User: The target is a DUF5615 family PIN-like protein from an unclassified Dyadobacter: MMRILADENIDYPVIRNLRELGFEVFSIMDMHQGEDDNFVLSVANELDCILLTNDKDFGDLVIRKQLPHKGVILLRLSSQSVTEISDVIVKILQTYSEQIINKFTLVSDTKIRIR
The starting binder is an antibody Fv: VH: EVKLHQSGAELVNPGASVKISCKAPGYNSFFEAMEWVKQRPGHGLEWIGEINNVLRKINYNEKFKDKATFTADTSSNTAYMQLSSLTSDDSAVYYCAKDIFLYWGQGTTVTVSS VL: DIELTQSPSSMYASLGERVTITCKASQDVKKRLNWFQQKPGKSPKTLIYHANNLDDGVPSRFSGSGSGQDYSLIISSLEFEDMGIYYCLQMSKNTSTFGGGTKLELK

Structure prediction before any mutation:
Amino acid sequence: MMRILADENIDYPVIRNLRELGFEVFSIMDMHQGEDDNFVLSVANELDCILLTNDKDFGDLVIRKQLPHKGVILLRLSSQSVTEISDVIVKILQTYSEQIINKFTLVSDTKIRIR
Amino acid sequence: EVKLHQSGAELVNPGASVKISCKAPGYNSFFEAMEWVKQRPGHGLEWIGEINNVLRKINYNEKFKDKATFTADTSSNTAYMQLSSLTSDDSAVYYCAKDIFLYWGQGTTVTVSS
Amino acid sequence: DIELTQSPSSMYASLGERVTITCKASQDVKKRLNWFQQKPGKSPKTLIYHANNLDDGVPSRFSGSGSGQDYSLIISSLEFEDMGIYYCLQMSKNTSTFGGGTKLELK
């Protein structure tokens, strides 16, 4: 089963939904957090997690600066619906499970780009 | 629902130590962090501290840093709090909690005999 | 350390009354503030997390509001089962702090 680290900008009800579906999800929010992006990425690496985030700055860290990672999913969705956001994440994890490992995946309303 | 199960009530002599366990559900080995809380009879809730396995940090409330010691066994989903040098002021119900305090244990009553 | 001042410390209220309990922090806690209800002999039960999110199974008459240093728990129409002690908790830093509690009793 794929391990996920949710950044602090992922709404907690989304995390709860993923956990209820059996995904192993760690949450920065459970860590009393305001830690910076470098710390979050280092935790994801140490825990062998794919990072789930809304923060576009992780693209800069892993694409431009080429910092090590085990996978990053950047969500750029217009929906604020917990159900819709959860469904998108589940679809990505189930459909692209092998393709997203060690990759930067941009998920928008209209497309999925895996680099 | 996730429920935390704590070890049973303790009746102990002054000066002794006690170790309270708190077990997360066993079907998912995920164990991120555990919080510990004290409540004396007729008093409010006091945060003792937390053990955070993801950050590899233990944060104590300064009031309890010489009283409480946290450990964890992530393979059994069990967190522990040891209370040392017990006095009558340590007689209380002790709770564990996780996931931003969304899930609580049932409480462990510690009674220090006089 | 961040101090939480919870008000009032106790109150009596009638069934159907709107009840407001406040929690003031000594500094900005960035909405990382939870509300709990505790009945005699029971563990605390979470009502509201992160200032204004209702936990699963909590009646809709409960709501939370606030930001920065000032937070409120509101019961829109008091019911008999709502008697108990209410606590706020902040978790915005490496340490957490409970408010002093508010005992809510039926008049």
Where is the site?

Model: It spans helical target residues such as Y12, P13, R16, R19, M29, D30 and L47, strand residues including F26, and loop residues including D11, E24, M31 and H32. Binder residues carry H: or L: for the heavy or light chain, numbered sequentially along each. All structures and mutation effects here are inferred from predictions, not measured.

User: The starting design is our first reference, and it has no reliable pose to supply contacts. Does the framework mutation L:Y49H enhance binding?

Model: No, it reduces predicted binding. The pose stays uncertain, so contacts cannot say why.

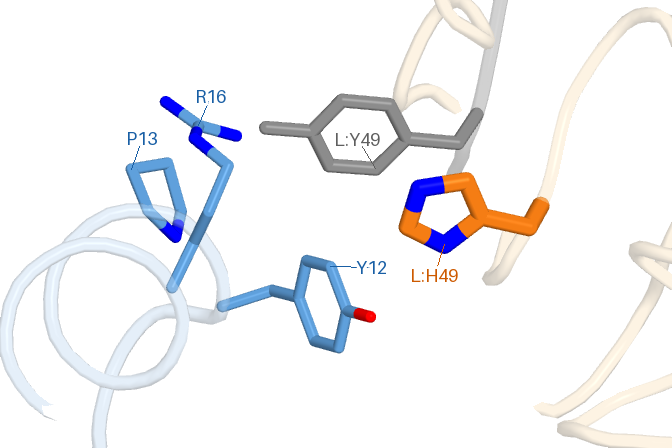
L:Y49H with target Y12, P13 and R16; in close-ups, old side chains are gray, new ones orange and target residues blue. Dashes in these pictures mark polar contacts in a single prediction; the text follows the consensus of the predictions, so the two can differ.

User: H:N28, in CDR-H1, has no known partner either. Is H:N28D a gain or a loss?

Model: Seemingly neither; a wash in the prediction. The added negative charge leaves the binder's placement unresolved.

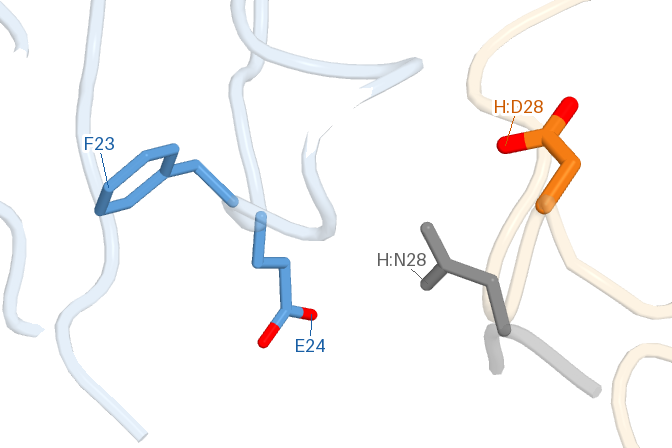
H:N28D with target F23 and E24.

User: Does H:V54W, in CDR-H2, make a better or a worse binder?

Model: Neither; predicted binding stays comparable. No trustworthy pose emerges with the bulkier side chain.

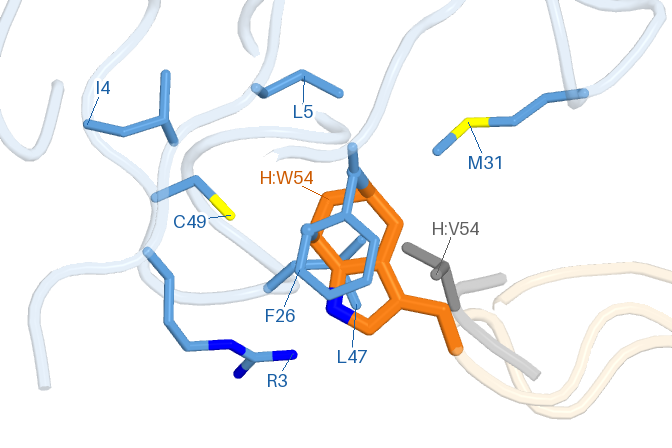
H:V54W with target residues including F26, M31 and L47, the old binder laid onto the new pose.

User: Explain what H:N52P does in that same loop.

Model: It impairs predicted binding. Proline may constrain the backbone awkwardly, but without a settled pose that is a guess.

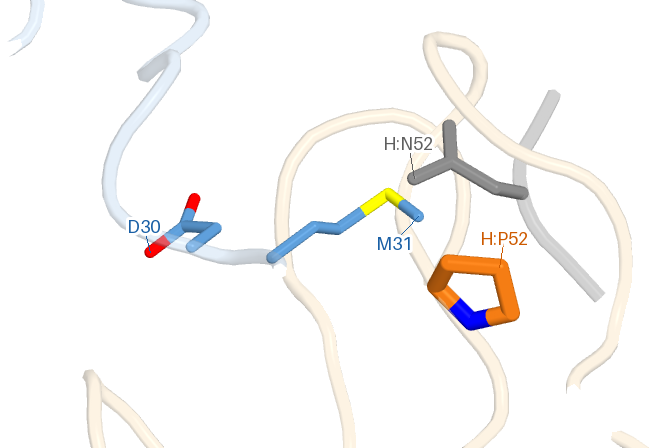
H:N52P with target D30 and M31.

User: H:D99, in CDR-H3, also lacks assignable contacts. If we make H:D99E, do we lose affinity?

Model: No, we are predicted to gain it. A credible pose appears, with H:E99 forming a salt bridge to target R19. The extra methylene probably brings the carboxylate within reach. This variant becomes the reference.

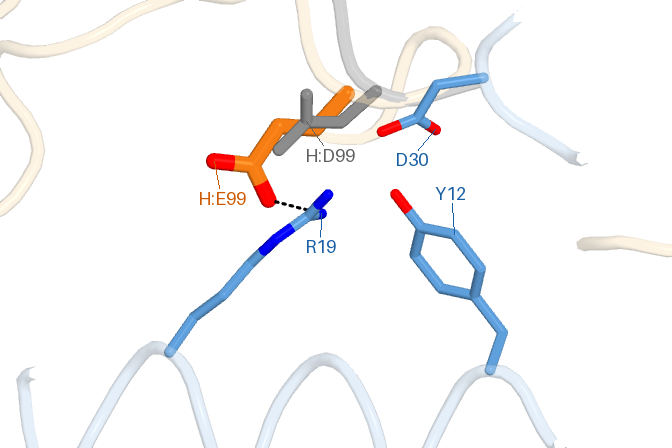
H:D99E with target Y12, R19 and D30.

User: Next come H:E32R, H:N52V and H:V54I together. H:E32 lies against target F26 near the like-charged D30, H:N52 grazes M31, and H:V54 rests on F26 and L47. Choose one label: beneficial, detrimental or neutral.

Model: Beneficial, by a large predicted margin. H:R32 lies against target R19 despite their shared charge, H:V52 packs against M31, and H:I54 keeps F26 and L47. Relief of repulsion from D30 and fuller hydrophobic packing may both help, but no single mutation can take the credit. All three join the reference.

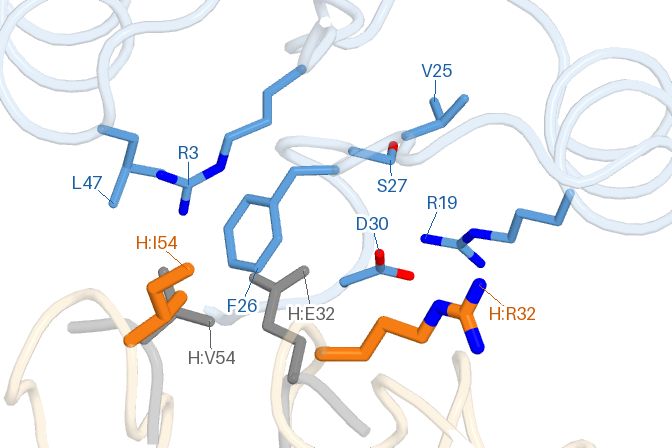
H:E32R and H:V54I with target residues including R19, F26, D30 and L47.

User: H:F31 contacts target R3 and F26, H:I54 contacts F26 and L47, and L:Y49 covers Y12, P13 and R16. Does combining H:F31I, H:I54T and L:Y49R enhance binding?

Model: No, it greatly reduces predicted binding, and the pose shifts. H:I31 has no stable partner, H:T54 only skims target E46 and L47, and H:R32 and H:V52 lose R19 and M31. L:R49 hydrogen-bonds to Y12 and pairs with D30, but the new contacts apparently cannot replace the lost packing. The blame cannot be divided among the three.

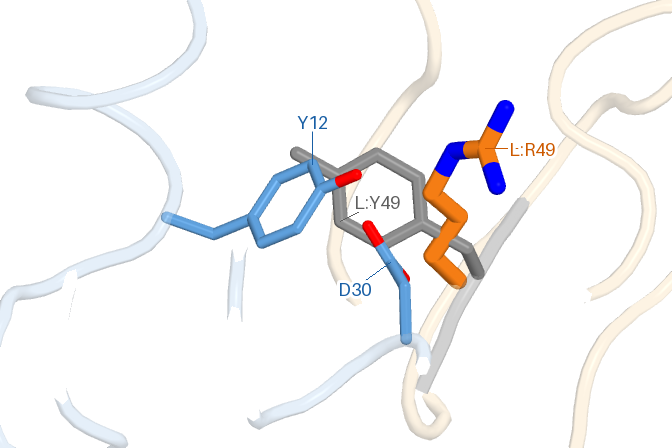
L:Y49R with target Y12 and D30, the old binder laid onto the new pose.

User: H:E50, in CDR-H2, touches target M31 and H32, hydrogen-bonding to the latter's side chain and backbone. Is H:E50V a gain or a loss?

Model: Seemingly neither, as predicted binding hardly moves. Valine still touches target H32, while H:E35 picks up a hydrogen bond to it and H:R32 bonds to the V25 backbone. These may compensate. The reference keeps H:E50.

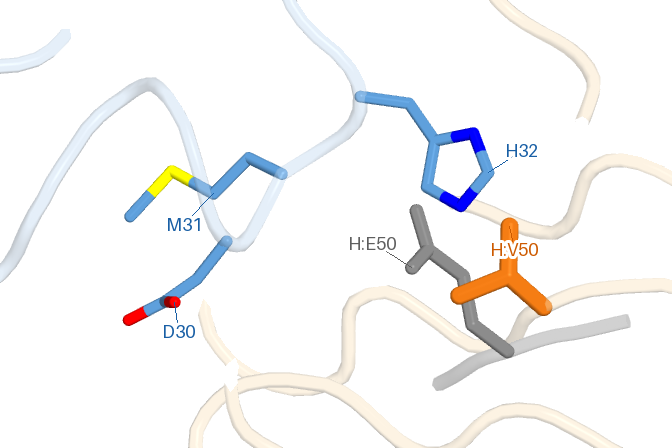
H:E50V with target D30, M31 and H32.

User: L:R32, in CDR-L1, only brushes target E8 and M29. Does L:R32H make a better or a worse binder?

Model: A worse binder, in the prediction. The histidine packs against target M29, but L:H50 trades Y12 and M29 for D11. That rearrangement may cost more than it returns.

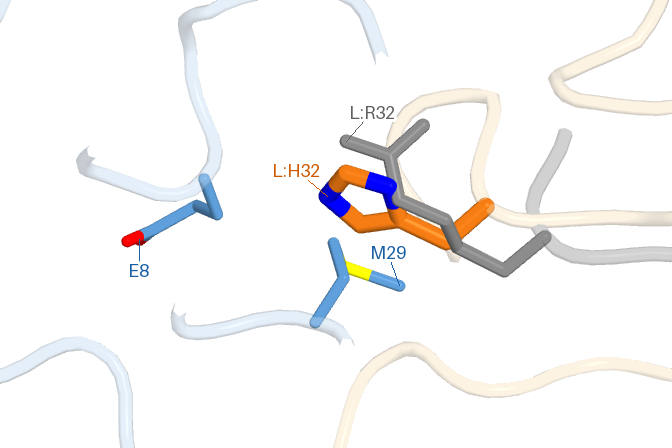
L:R32H with target E8 and M29.

User: L:Y49 still spans target Y12, P13 and R16. Explain what L:Y49M does by itself.

Model: It severely impairs predicted binding, and the pose becomes unreliable. Histidine also did worse here, suggesting that tyrosine's broad phenolic ring suits this surface better than a smaller ring or a flexible chain.

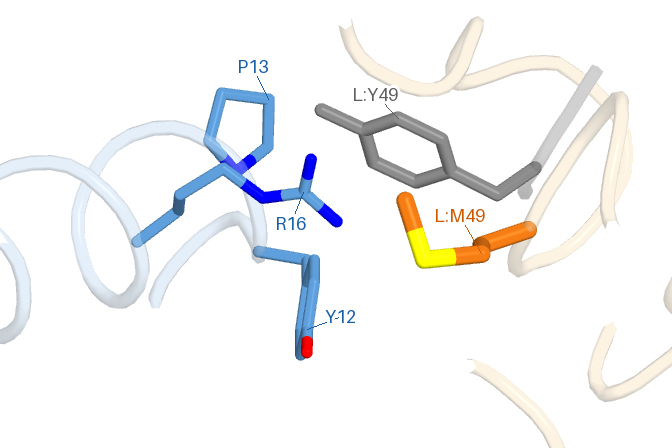
L:Y49M with target Y12, P13 and R16.

User: H:E99 pairs with target R19. If we make H:E99Y, do we lose affinity?

Model: Yes, predicted affinity falls sharply, and no dependable pose remains. Tyrosine cannot form the salt bridge. Since aspartate also trails glutamate, the position seems to need both charge and reach.

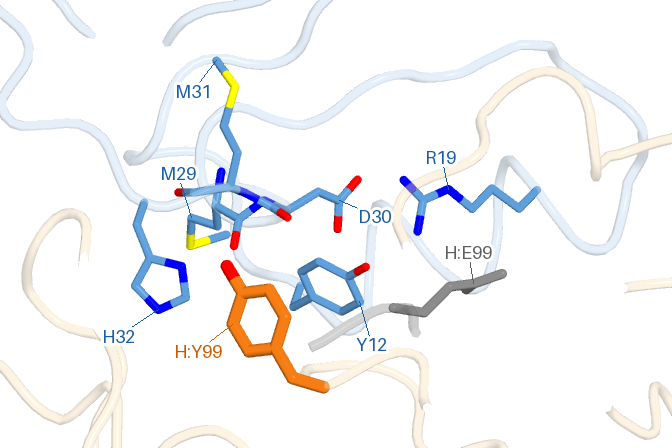
H:E99Y with target residues including Y12 and R19, the variant laid onto the earlier design's pose.

User: H:R32 sits against target R19, positive beside positive. Choose one label for H:R32W: beneficial, detrimental or neutral.

Model: Detrimental, strongly so in the prediction. Tryptophan merely grazes target D30, and both H:L102 and L:Y49 lose R16. Arginines can stack despite their charge, especially with carboxylates nearby, and the rigid indole may disturb such an arrangement.

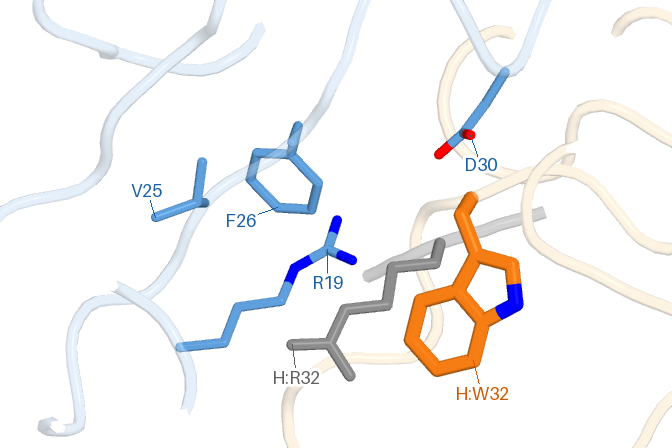
H:R32W with target R19, V25, F26 and D30.

User: H:V52 rests on target M31. Does H:V52Y enhance binding?

Model: No, it reduces predicted binding. Tyrosine hydrogen-bonds to the backbone of target D30, M31 and H32, but H:L102 loses Y12. The larger ring may nudge the binder off its packing elsewhere, so extra hydrogen bonds need not pay.

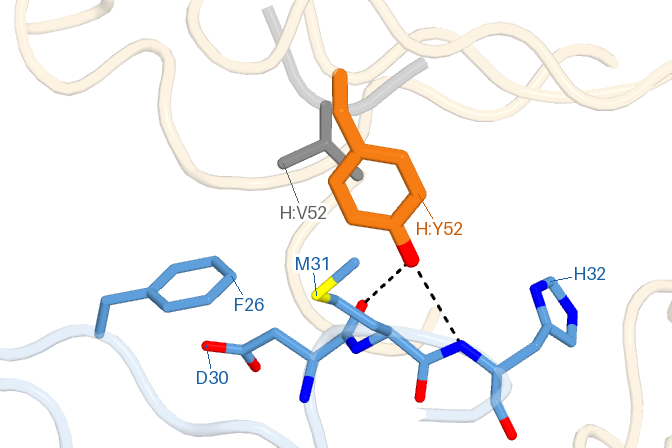
H:V52Y with target F26, D30, M31 and H32.

User: In CDR-H3, H:I100 contacts target Y12, and H:L102 contacts Y12 and R16. In CDR-L3, L:K93 brushes target H32. Are H:I100R, H:L102Y and L:K93Q together a gain or a loss?

Model: Seemingly a large loss, with no reliable predicted pose. Disrupted hydrophobic packing around target Y12 is plausible, though this step isolates none of the three.

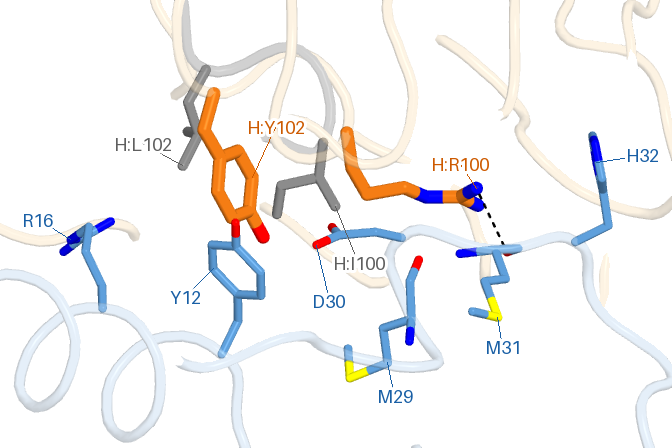
H:I100R and H:L102Y with target residues including Y12 and R16.

User: Does H:I100H alone, replacing that isoleucine against target Y12, make a better or a worse binder?

Model: A far worse binder, as modelled, and again the pose is uncertain. Changing this position alone is enough, which suggests that target Y12 wants a nonpolar neighbor here.

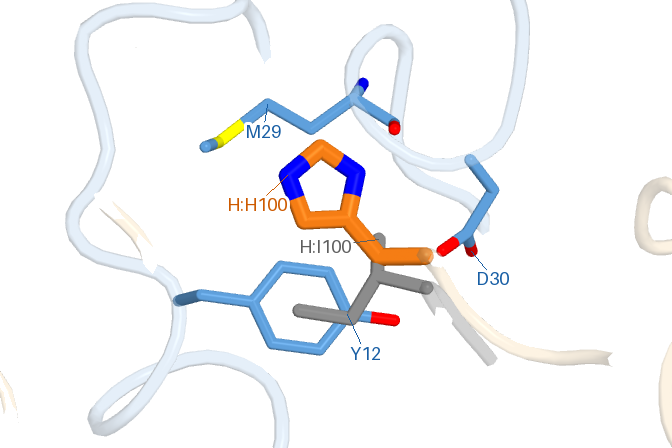
H:I100H with target Y12, M29 and D30.

User: H:N28 now makes glancing contact with target E24. Explain what H:N28H does.

Model: It enhances predicted binding. Histidine packs against target E24, and H:K57 gains a hydrogen bond to Q33. The ring probably offers the glutamate more surface and a hydrogen-bond donor, which the earlier aspartate would not. H:H28 enters the reference.

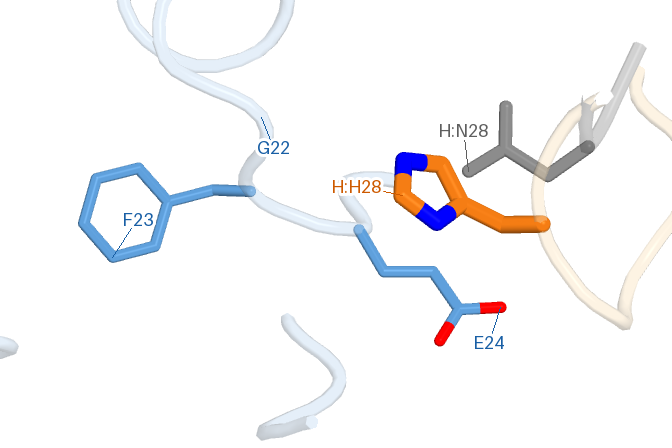
H:N28H with target G22, F23 and E24.

User: L:N53, in CDR-L2, just reaches target P13. If we make L:N53Y, do we lose affinity?

Model: No, the prediction is a gain. Tyrosine packs against target P13 and hydrogen-bonds to D11, while L:M91 gains M31 and H32. Aromatic rings sit well on proline, and the hydroxyl likely adds an anchor. This is the new reference.

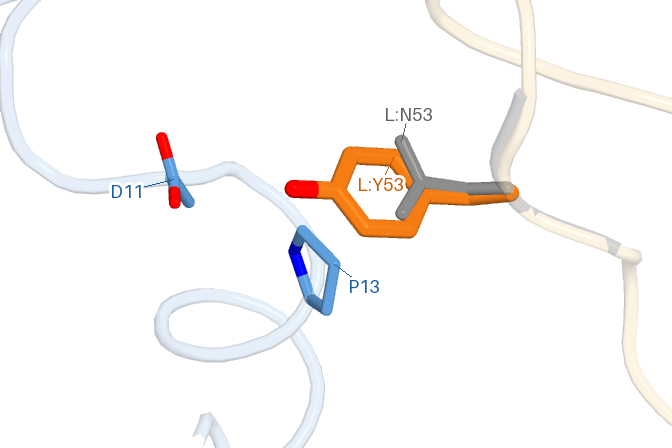
L:N53Y with target D11 and P13.

User: L:Y53 thus engages target D11 and P13. Choose one label for L:Y53L: beneficial, detrimental or neutral.

Model: Detrimental, with a large predicted drop. Leucine keeps target P13 but cannot bond to D11; H:H28 also loses E24, and L:Y49 loses R16. Hydrophobic contact alone seems insufficient here.

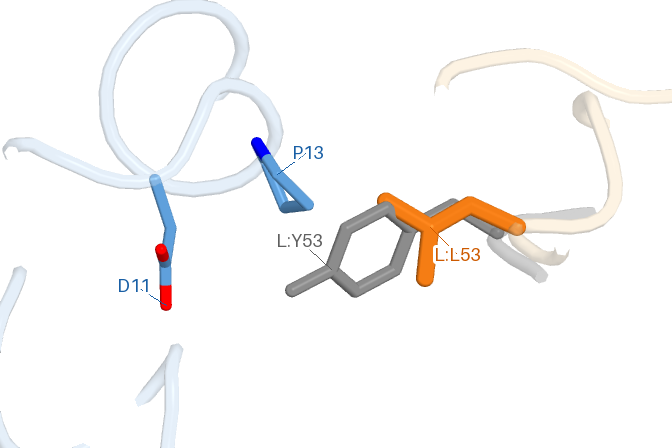
L:Y53L with target D11 and P13.

User: Which design comes out best?

Model: The reference carrying H:N28H, H:E32R, H:N52V, H:V54I, H:D99E and L:N53Y. It has a confident modelled interface and is predicted to bind far better than the start.
Its sequence is: VH: EVKLHQSGAELVNPGASVKISCKAPGYHSFFRAMEWVKQRPGHGLEWIGEIVNILRKINYNEKFKDKATFTADTSSNTAYMQLSSLTSDDSAVYYCAKEIFLYWGQGTTVTVSS VL: DIELTQSPSSMYASLGERVTITCKASQDVKKRLNWFQQKPGKSPKTLIYHANYLDDGVPSRFSGSGSGQDYSLIISSLEFEDMGIYYCLQMSKNTSTFGGGTKLELK

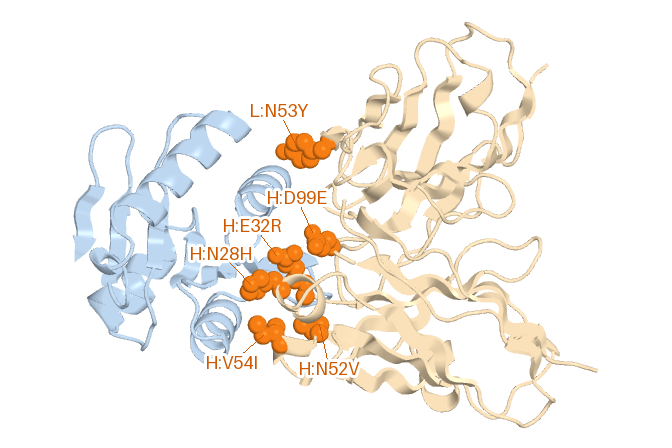
The whole final complex, with the target pale blue, the binder pale orange and side chains that differ from the start as orange spheres.

User: What does this target want from a binder?

Model: The predictions favor close packing around target Y12, P13 and R16, with tyrosine at L:49 and nonpolar side chains at H:100 and H:102, though H:102 is never varied alone. Target R19 is best served by glutamate at H:99, with arginine at H:32 alongside. At the edges, they favor histidine at H:28 against E24, and tyrosine at L:53 to cover P13 and bond to D11.

In the model, aliphatic residues at H:52, H:54 and H:55 cover target F26, M31, V43 and L47. H:E50 and L:S96 hydrogen-bond to target H32, although H:50 tolerates valine. L:R32 forms a salt bridge with target E35, and L:D55 forms one with R16.

The predictions argue against bulky aromatics at H:32, H:52 and H:99, polar residues at H:100, histidine at L:32, and replacing the tyrosine at L:49 or L:53. They also disfavor new polar contacts that come at the expense of the packing around target Y12.